Engineer: The target is antibiotic biosynthesis monooxygenase from Desulfobulbaceae bacterium A2.

Target sequence: MLAVVVELHVEEQQRQEYLQLAARLGQQLEQIDGFLSIERFESLSQPGRILSLSYWRDEEAVARWRQQEAHRAAQSQARNGLLRQYRFTVLQALRQYGKEARDQAPVDSRSFHGV

Starting binder: SEVDRMMEQTAERIEKLGNPKMERLFELMRKWRENGYDLSEADKKEAKELEEELEKTGDFDKFVEVADEVYEEHGGKSPLFAFMFLVFVNFITN

Predicted complex (target, then binder):
């Protein structure tokens, strides 16, 4: 399972239009095989600083989405300029667990809490 | 708004290029934005066909390049303008 983190800043006057556009993108992403979820958060300490967190089944799912865009953009230097404004981080999830689903909890965490 | 000014500047530059398919594609993008980021199925099909035709001639790169030039001239500080182009392209290719 992969997480994709996108970090950006949005001016207050543009915030509502950005959120509407982001919701439209979310509807398009739901059609991609292997897309799991997306949610957006705003920084408590830096107003206008937005974090987008998305989860994907595997690297092939992320690659299918990026190939669709990269095929369009590979013929244009201009699109690469537009993408420089965002910080993208692709993360591999080693484990995911919660209070009701502990089967993926770290060994040290399970041993610590089990004692 | 700054995004409205950037859209107008982009429209003017595209018009000066004299490519009717590029002008129509940008008109559909403006309509998409005005309609709450949506198009009719007929307009969406037309936009997809225009994008494909412009790619075959190498003119789609010029379409995106005009937008990037306008974006850079505004100091590269409007994430909404850049994001709109990204979302529009994804919208018409689905």
């Amino acid at each position: 399972m992969l997480a994709v983190v996108v970090e950006l800043h949005v001016e207050e006057q543009q915030r509502q239009e950005y959120l509407q556009l982001a919701a439209r993108l979310g509807q398009q992403l739901e059609q991609i095989d292997g897309f799991l979820s997306i949610e957006r958060f705003e920084s408590l300490s830096q107003p206008g600083r937005i974090l987008s967190l998305s989860y994907w089944r595997d690297e092939e799912a992320v690659a299918r989405w990026r190939q669709q865009e990269a095929h369009r953009a590979a013929q244009s230097q201009a699109r690469n300029g537009l993408l420089r404004q965002y910080r993208f981080t692709v993360l591999q999830a080693l484990r995911q667990y919660g209070k009701e689903a502990r089967d993926q909890a770290p060994v040290d965490s399970r041993s610590f809490h089990g004692v | 708004s700054e995004v409205d000014r950037m859209m107008e500047q982009t429209a003017e530059r595209i018009e000066k290029l004299g490519n009717p398919k590029m002008e129509r594609l940008f008109e559909l993008m403006r309509k998409w934005r005005e309609n709450g980021y949506d198009l009719s199925e007929a307009d969406k099909k037309e936009a997809k066909e225009l994008e494909e035709e412009l790619e075959k001639t190498g003119d789609f790169d010029k379409f995106v390049e005009v937008a990037d030039e306008v974006y850079e001239e505004h100091g590269g500080k409007s994430p909404l303008f850049a994001f709109m182009f990204l979302v529009f392209v994804n919208f018409i290719t689905n």

Analyst: Every structure and binding outcome here is a prediction from a modeled interface, not a measurement.

Engineer: What does D38→E/M84→Y/L86→F/N90→R do to the binder?

Analyst: It scores far below the starting design. The original residues meet target R24, L21 and E69, with N90 hydrogen-bonding to E69. The mutant has no reliable docking position, so no single mutation can be blamed.

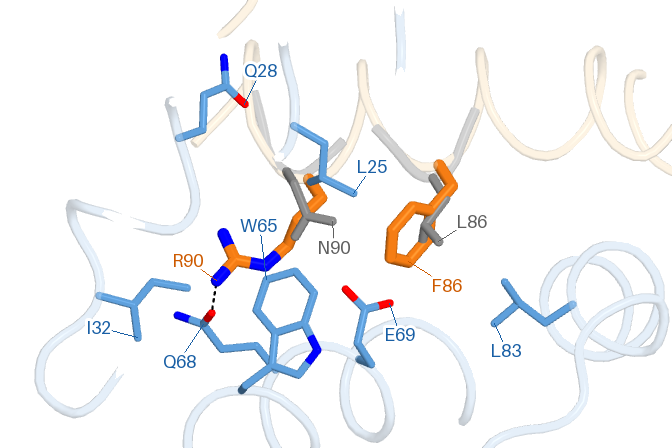
N90→R and L86→F near target L25, W65 and E69, with old side chains gray, new ones orange and target residues blue. Each close-up shows one of several predicted models, with close polar atoms joined by dashes; only those that persist from model to model count as bonds in the text.

Engineer: And Y37→R/N94→L, both in loops?

Analyst: Predicted affinity is far lower, and placement is again uncertain. Binder Y37 hydrogen-bonds to target E17 and lies against Q20, L21 and R24, while N94 only grazes the target. Losing the ring is the likelier cause, though it isn't isolated.

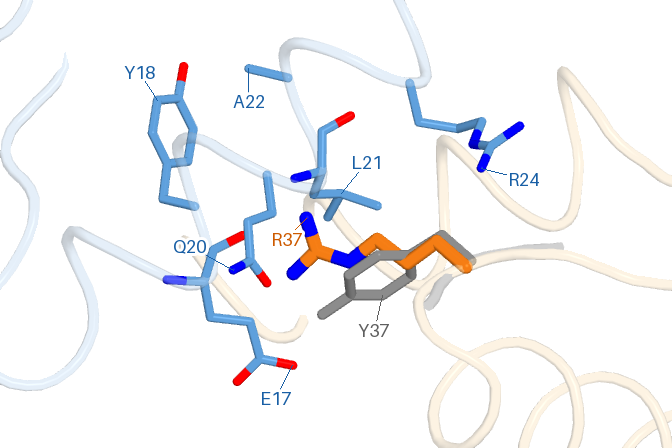
Y37→R, laid onto the earlier design's pose, beside target E17, Q20, L21 and R24.

Engineer: What about R33→K/E55→W/F83→I?

Analyst: That is predicted to destabilize the complex severely, leaving no trustworthy pose. It alters the salt bridges from binder R33 to target E17 and from binder E55 to target R72. It also removes a ring nestled among target Y18, L21, A22 and L25. Any of these could matter.

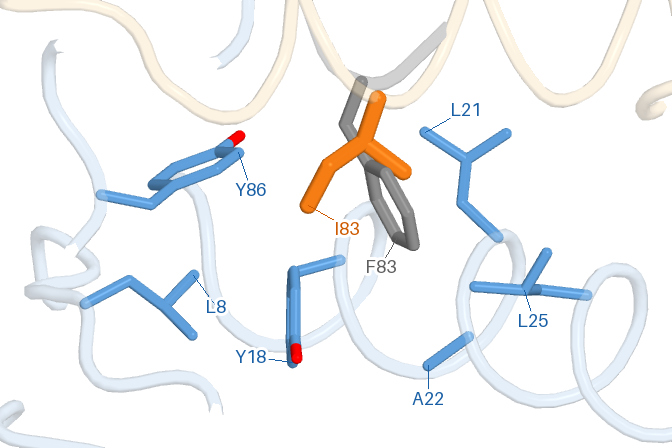
F83→I among target Y18, L21, A22 and L25.

Engineer: How does M84→L fare alone, in helix 5?

Analyst: It scores level with the starting design, which remains the running best. Leucine rests against target L21 as methionine does, one hydrophobic side chain replacing another.

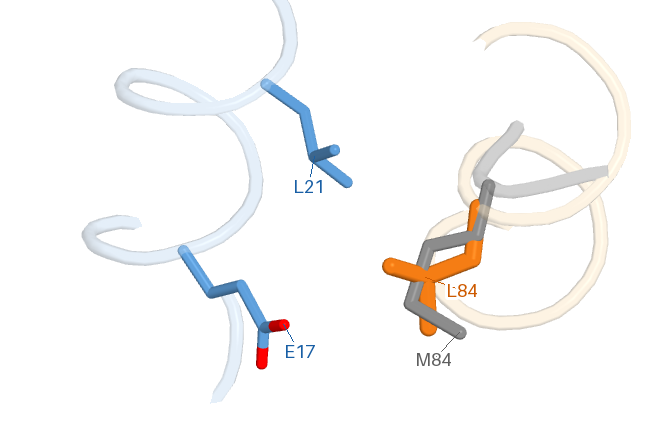
M84→L beside target E17 and L21.

Engineer: Next is E51→L/D68→T/S78→N/N90→S.

Analyst: Predicted affinity is higher, making this the running best. Binder L51 still touches target R72 without the salt bridge, T68 keeps contact with target A78, and N78 only brushes the surface. S90 gives up the hydrogen bond to target E69. These contacts don't explain the gain.

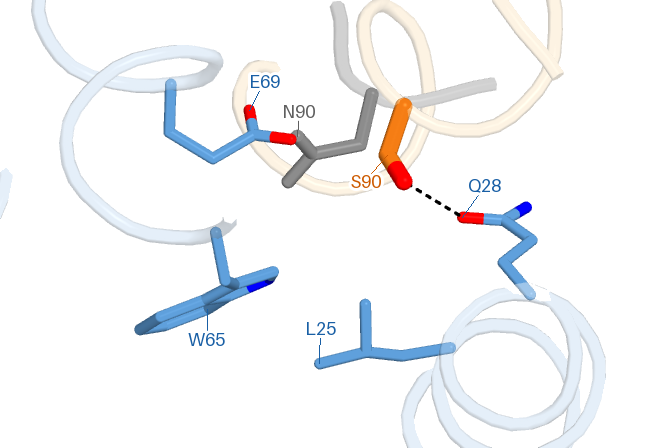
N90→S near target L25, Q28, W65 and E69.

Engineer: What follows from Y37→H/K77→R/L86→M?

Analyst: The mutant scores below the running best. Binder H37 retains target L21 but loses tyrosine's hydrogen bond to E17 and its contact with Q20. R77 leans on target Q85, and M86 shifts from target E69 to L83. The shorter reach at 37 plausibly contributes.

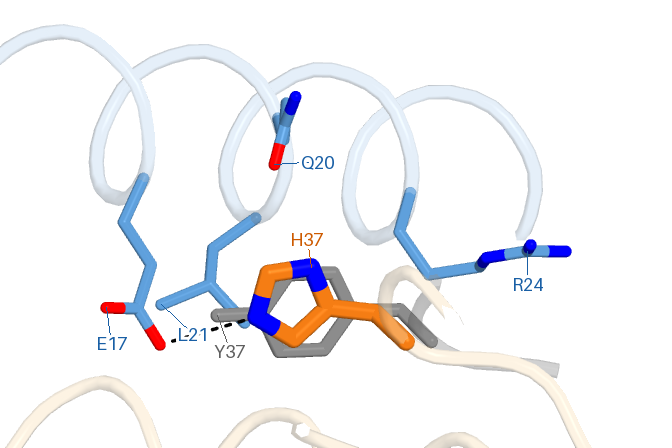
Y37→H beside target E17, Q20, L21 and R24.

Engineer: And E55→D/F83→K?

Analyst: This pair is predicted to destabilize the complex. The shorter D55 loses the salt bridge to target R72. Binder K83 still meets target Y18 and L21 but lets go of A22 and L25, and it brings a charge into a hydrophobic patch. Either could be costly.

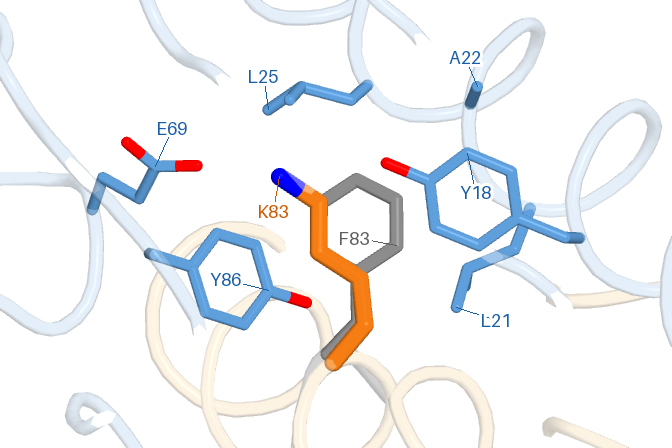
F83→K among target Y18, L21, A22, L25 and Y86.

Engineer: What happens with L51→Y/K77→N/A82→P?

Analyst: It scores above the running best and replaces it. Binder Y51 and N77 touch the target only lightly, and P82 sits against target L82 as alanine does. Binder N94 gains a hydrogen bond to target Q31, while the salt bridge from E55 to target R72 disappears. Proline might steady the start of helix 5, but credit can't be assigned.

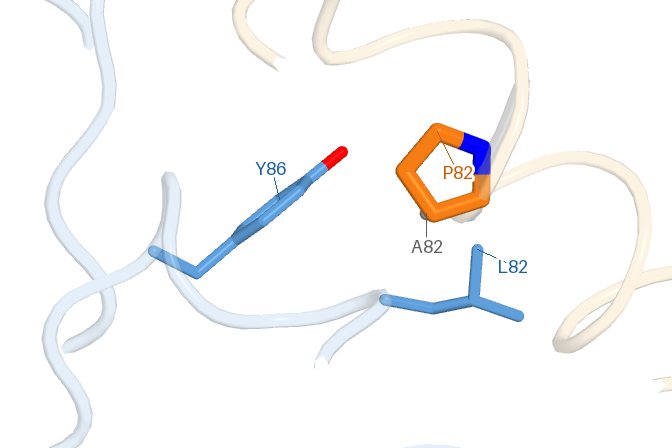
A82→P near target L82 and Y86.

Engineer: Does F91→Y, in helix 5, change anything?

Analyst: Predicted affinity is essentially unchanged, so F91 stays. Phenylalanine skims target Q28, whereas tyrosine settles against target R24, as does binder V87. The added contact brings no evident benefit.

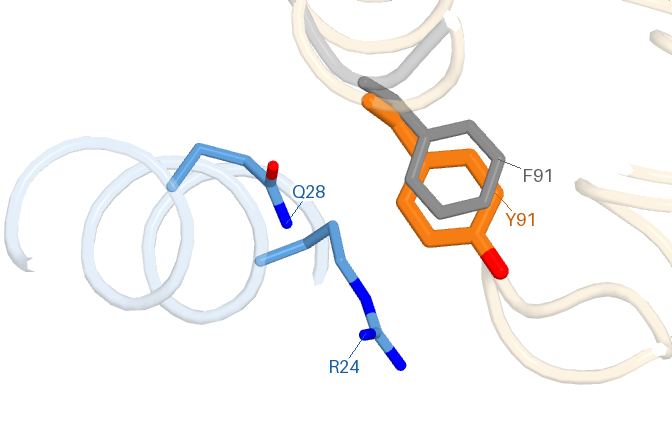
F91→Y near target R24 and Q28.

Engineer: What about L86→A in the same helix?

Analyst: Predicted affinity is lower. Leucine reaches target L25, while alanine only grazes R72, and binder N94 loses its hydrogen bond to target Q31. This single mutation suggests that 86 needs hydrophobic bulk.

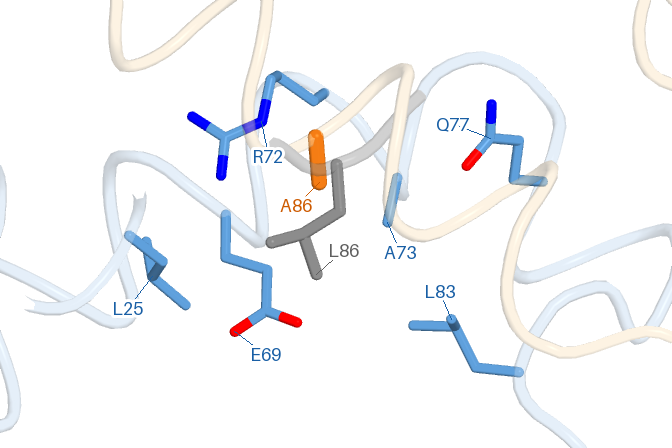
L86→A near target L25, E69, R72 and A73.

Engineer: And R33→G/G76→K/T93→E?

Analyst: It scores far below the running best, with no dependable pose. Glycine cannot form the salt bridge to target E17. Lysine may disturb the loop where binder G76 makes backbone hydrogen bonds to target R84 and Q85. Binder T93 has little contact to lose, but the effects can't be separated.

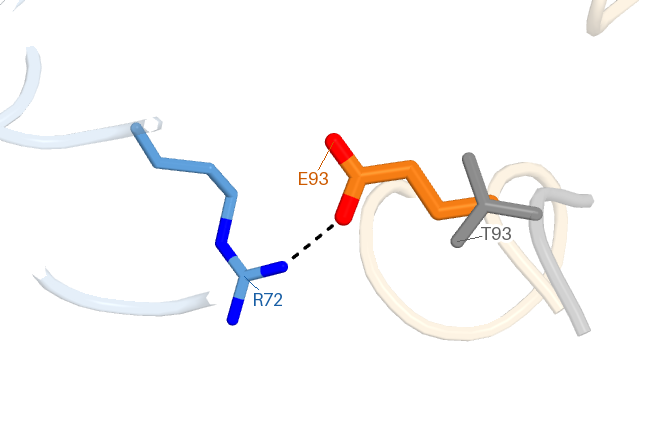
T93→E near target R72.

Engineer: How does E72→Y/G76→Y/F83→L compare?

Analyst: It is predicted to destabilize the complex. Binder Y72 loses the salt bridge to target R84, although Y76 lies against that arginine and keeps a backbone bond to Q85. Binder L83 holds target Y18 and L21 but misses A22 and L25. Lysine has the same gap, suggesting that phenylalanine fills this patch better.

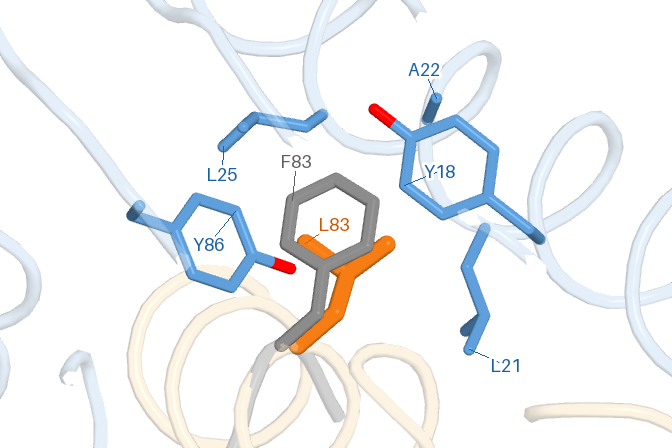
F83→L among target Y18, L21, A22 and L25.

Engineer: What does L86→F do by itself?

Analyst: It is predicted to stabilize the complex and becomes the running best. The ring keeps target L25 and adds W65, A70 and H71. Binder Y51 gains a hydrogen bond to target E69, and E55 regains its bridge to target R72, though N94 loses target Q31. Fuller hydrophobic packing probably helps, consistent with the alanine result. The first mutant also contains F86, so its failure likely reflects the accompanying mutations or the different background.

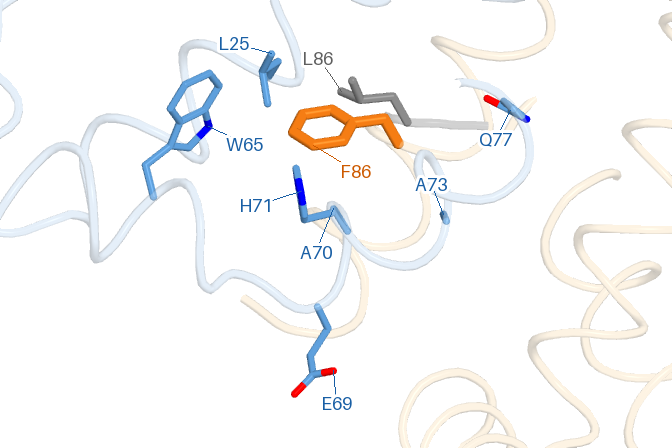
L86→F among target L25, W65, A70 and H71.

Engineer: And R33→E, in helix 2?

Analyst: Predicted affinity falls sharply. A salt bridge with target E17 becomes a meeting of negative charges, and binder Y37 and Y51 lose contact with target E17 and E69, respectively. Repulsion is a likely cause. The lysine and glycine mutants also score far below, albeit with other mutations, so arginine's reach may matter along with its charge.

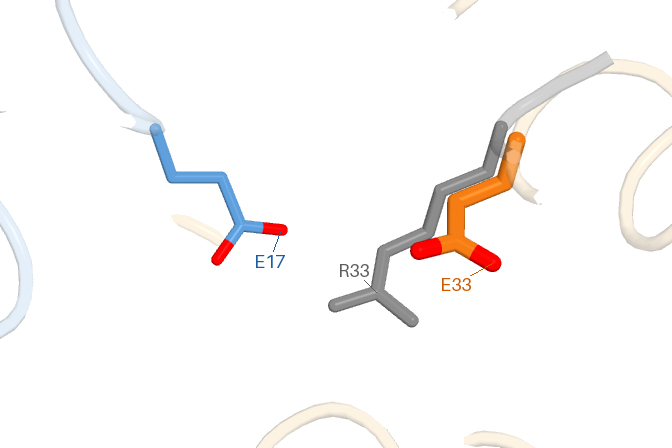
R33→E beside target E17.

Engineer: What about M84→L/T93→L?

Analyst: The pair scores about even with the running best and isn't kept. Binder L84 maintains target L21, and L93 adds target A70 to its E69 contact. Hydrogen bonds shuffle elsewhere, with binder Y37 gaining one to target Q20 and Y51 losing one to target E69.

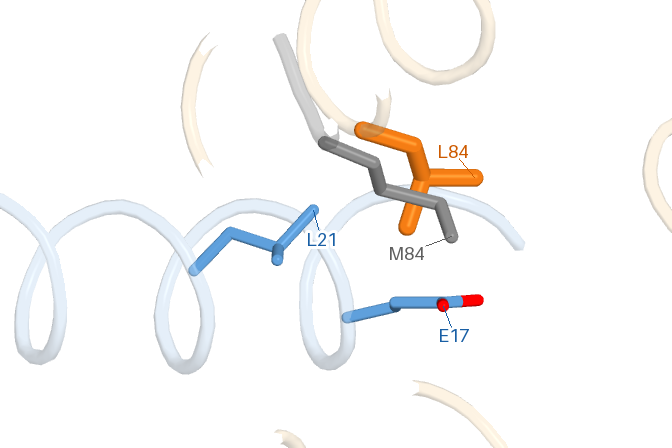
M84→L next to target E17 and L21.

Engineer: And K56→A, in helix 3?

Analyst: Predicted affinity holds steady, and the running best stands. Neither side chain makes lasting contact with the target, which probably explains the indifference.

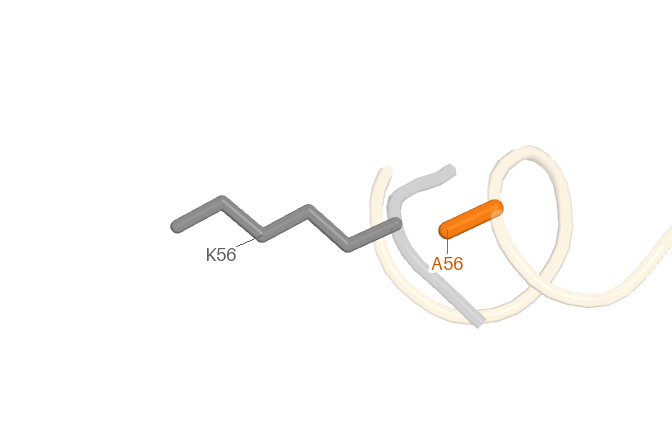
K56→A, with no target residue close enough to be drawn.

Engineer: How about K16→A/V64→M/M84→L?

Analyst: It scores much like the running best and isn't carried forward. Binder position 16 lacks stable target contact either way. M64 exchanges valine's contact with target S76 for glancing ones with Q77 and L82, and L84 again preserves target L21.

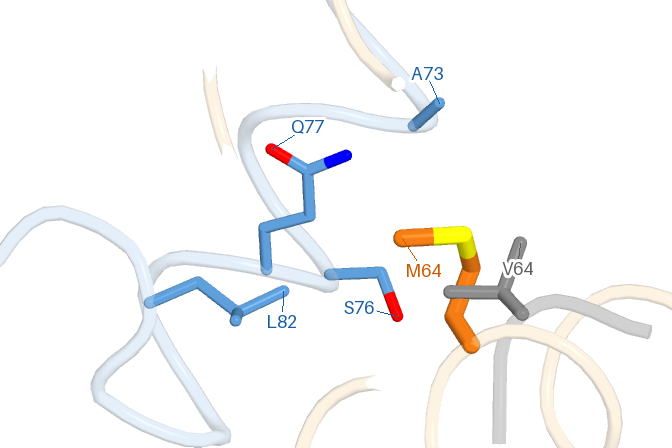
V64→M near target A73, S76, Q77 and L82.

Engineer: What does L80→F do, near the start of helix 5?

Analyst: It is predicted to destabilize the complex strongly. Leucine fits against target Q14, E17 and Y18, while phenylalanine trades Q14 for L21. Binder Y71 and P82 gain contact with target Q85, but Y51 loses target E69 and F86 loses target A70. The larger ring may push the binder out of its favored seating.

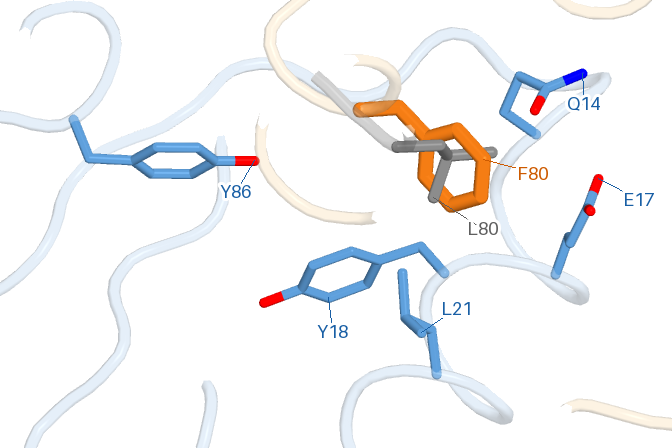
L80→F among target Q14, E17, Y18 and L21.

Engineer: And K45→A/M84→R?

Analyst: Predicted affinity is higher, so both mutations join the running best. Binder R84 keeps methionine's contact with target L21 and adds a salt bridge to E17, although binder S90 and F91 lose hydrogen bonds to target Q28. Position 45 has no steady target contact before or after. Arginine, with its long aliphatic stem and charged tip, is therefore the likelier contributor, though it isn't tested alone.

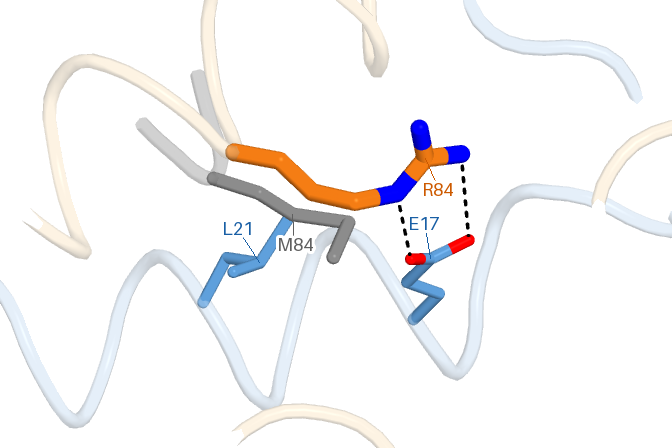
M84→R beside target E17 and L21.

Engineer: Which design is best overall?

Analyst: That last mutant, which scores far above the start and has a confidently modeled interface. It carries K45→A/E51→Y/D68→T/K77→N/S78→N/A82→P/M84→R/L86→F/N90→S.

Final binder: SEVDRMMEQTAERIEKLGNPKMERLFELMRKWRENGYDLSEADKAEAKELYEELEKTGDFDKFVEVATEVYEEHGGNNPLFPFRFFVFVSFITN

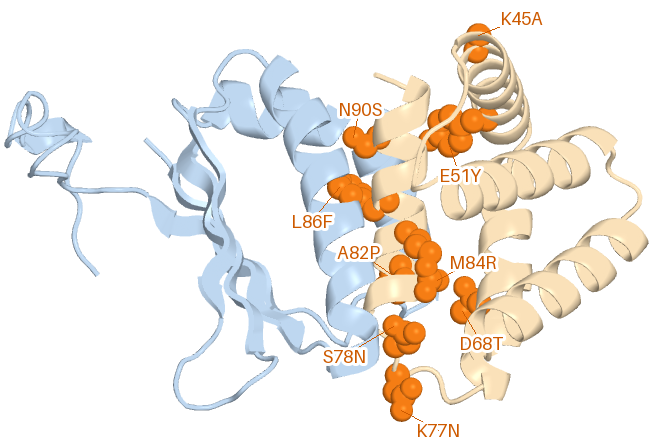
The whole final complex, with the target pale blue, the binder pale orange and side chains that differ from the start as orange spheres.

Engineer: What does this target want from a binder?

Analyst: The predictions favor a hydrophobic face on binder helix 5, with side chains sized to each site. That means leucine at 80 against target Q14, E17 and Y18, phenylalanine at 83 over target Y18, L21, A22 and L25, and phenylalanine at 86 reaching target L25 and W65.

Around target E17, they favor arginine at binder 33, probably another at 84, and a hydrogen-bonding tyrosine at 37. The best design also pairs binder Y51 with target E69, binder E72 with target R84, and the backbone of binder G76 with target R84 and Q85, though these positions are only tested in combinations.

The clearest things to avoid are a negative charge at 33, a bulky ring at 80 and a small side chain at 86. Every mutant replacing Y37 or F83 also scores lower, with the blame shared among its mutations. The swaps at 56 and 91, and leucine at 84, leave predicted affinity about the same.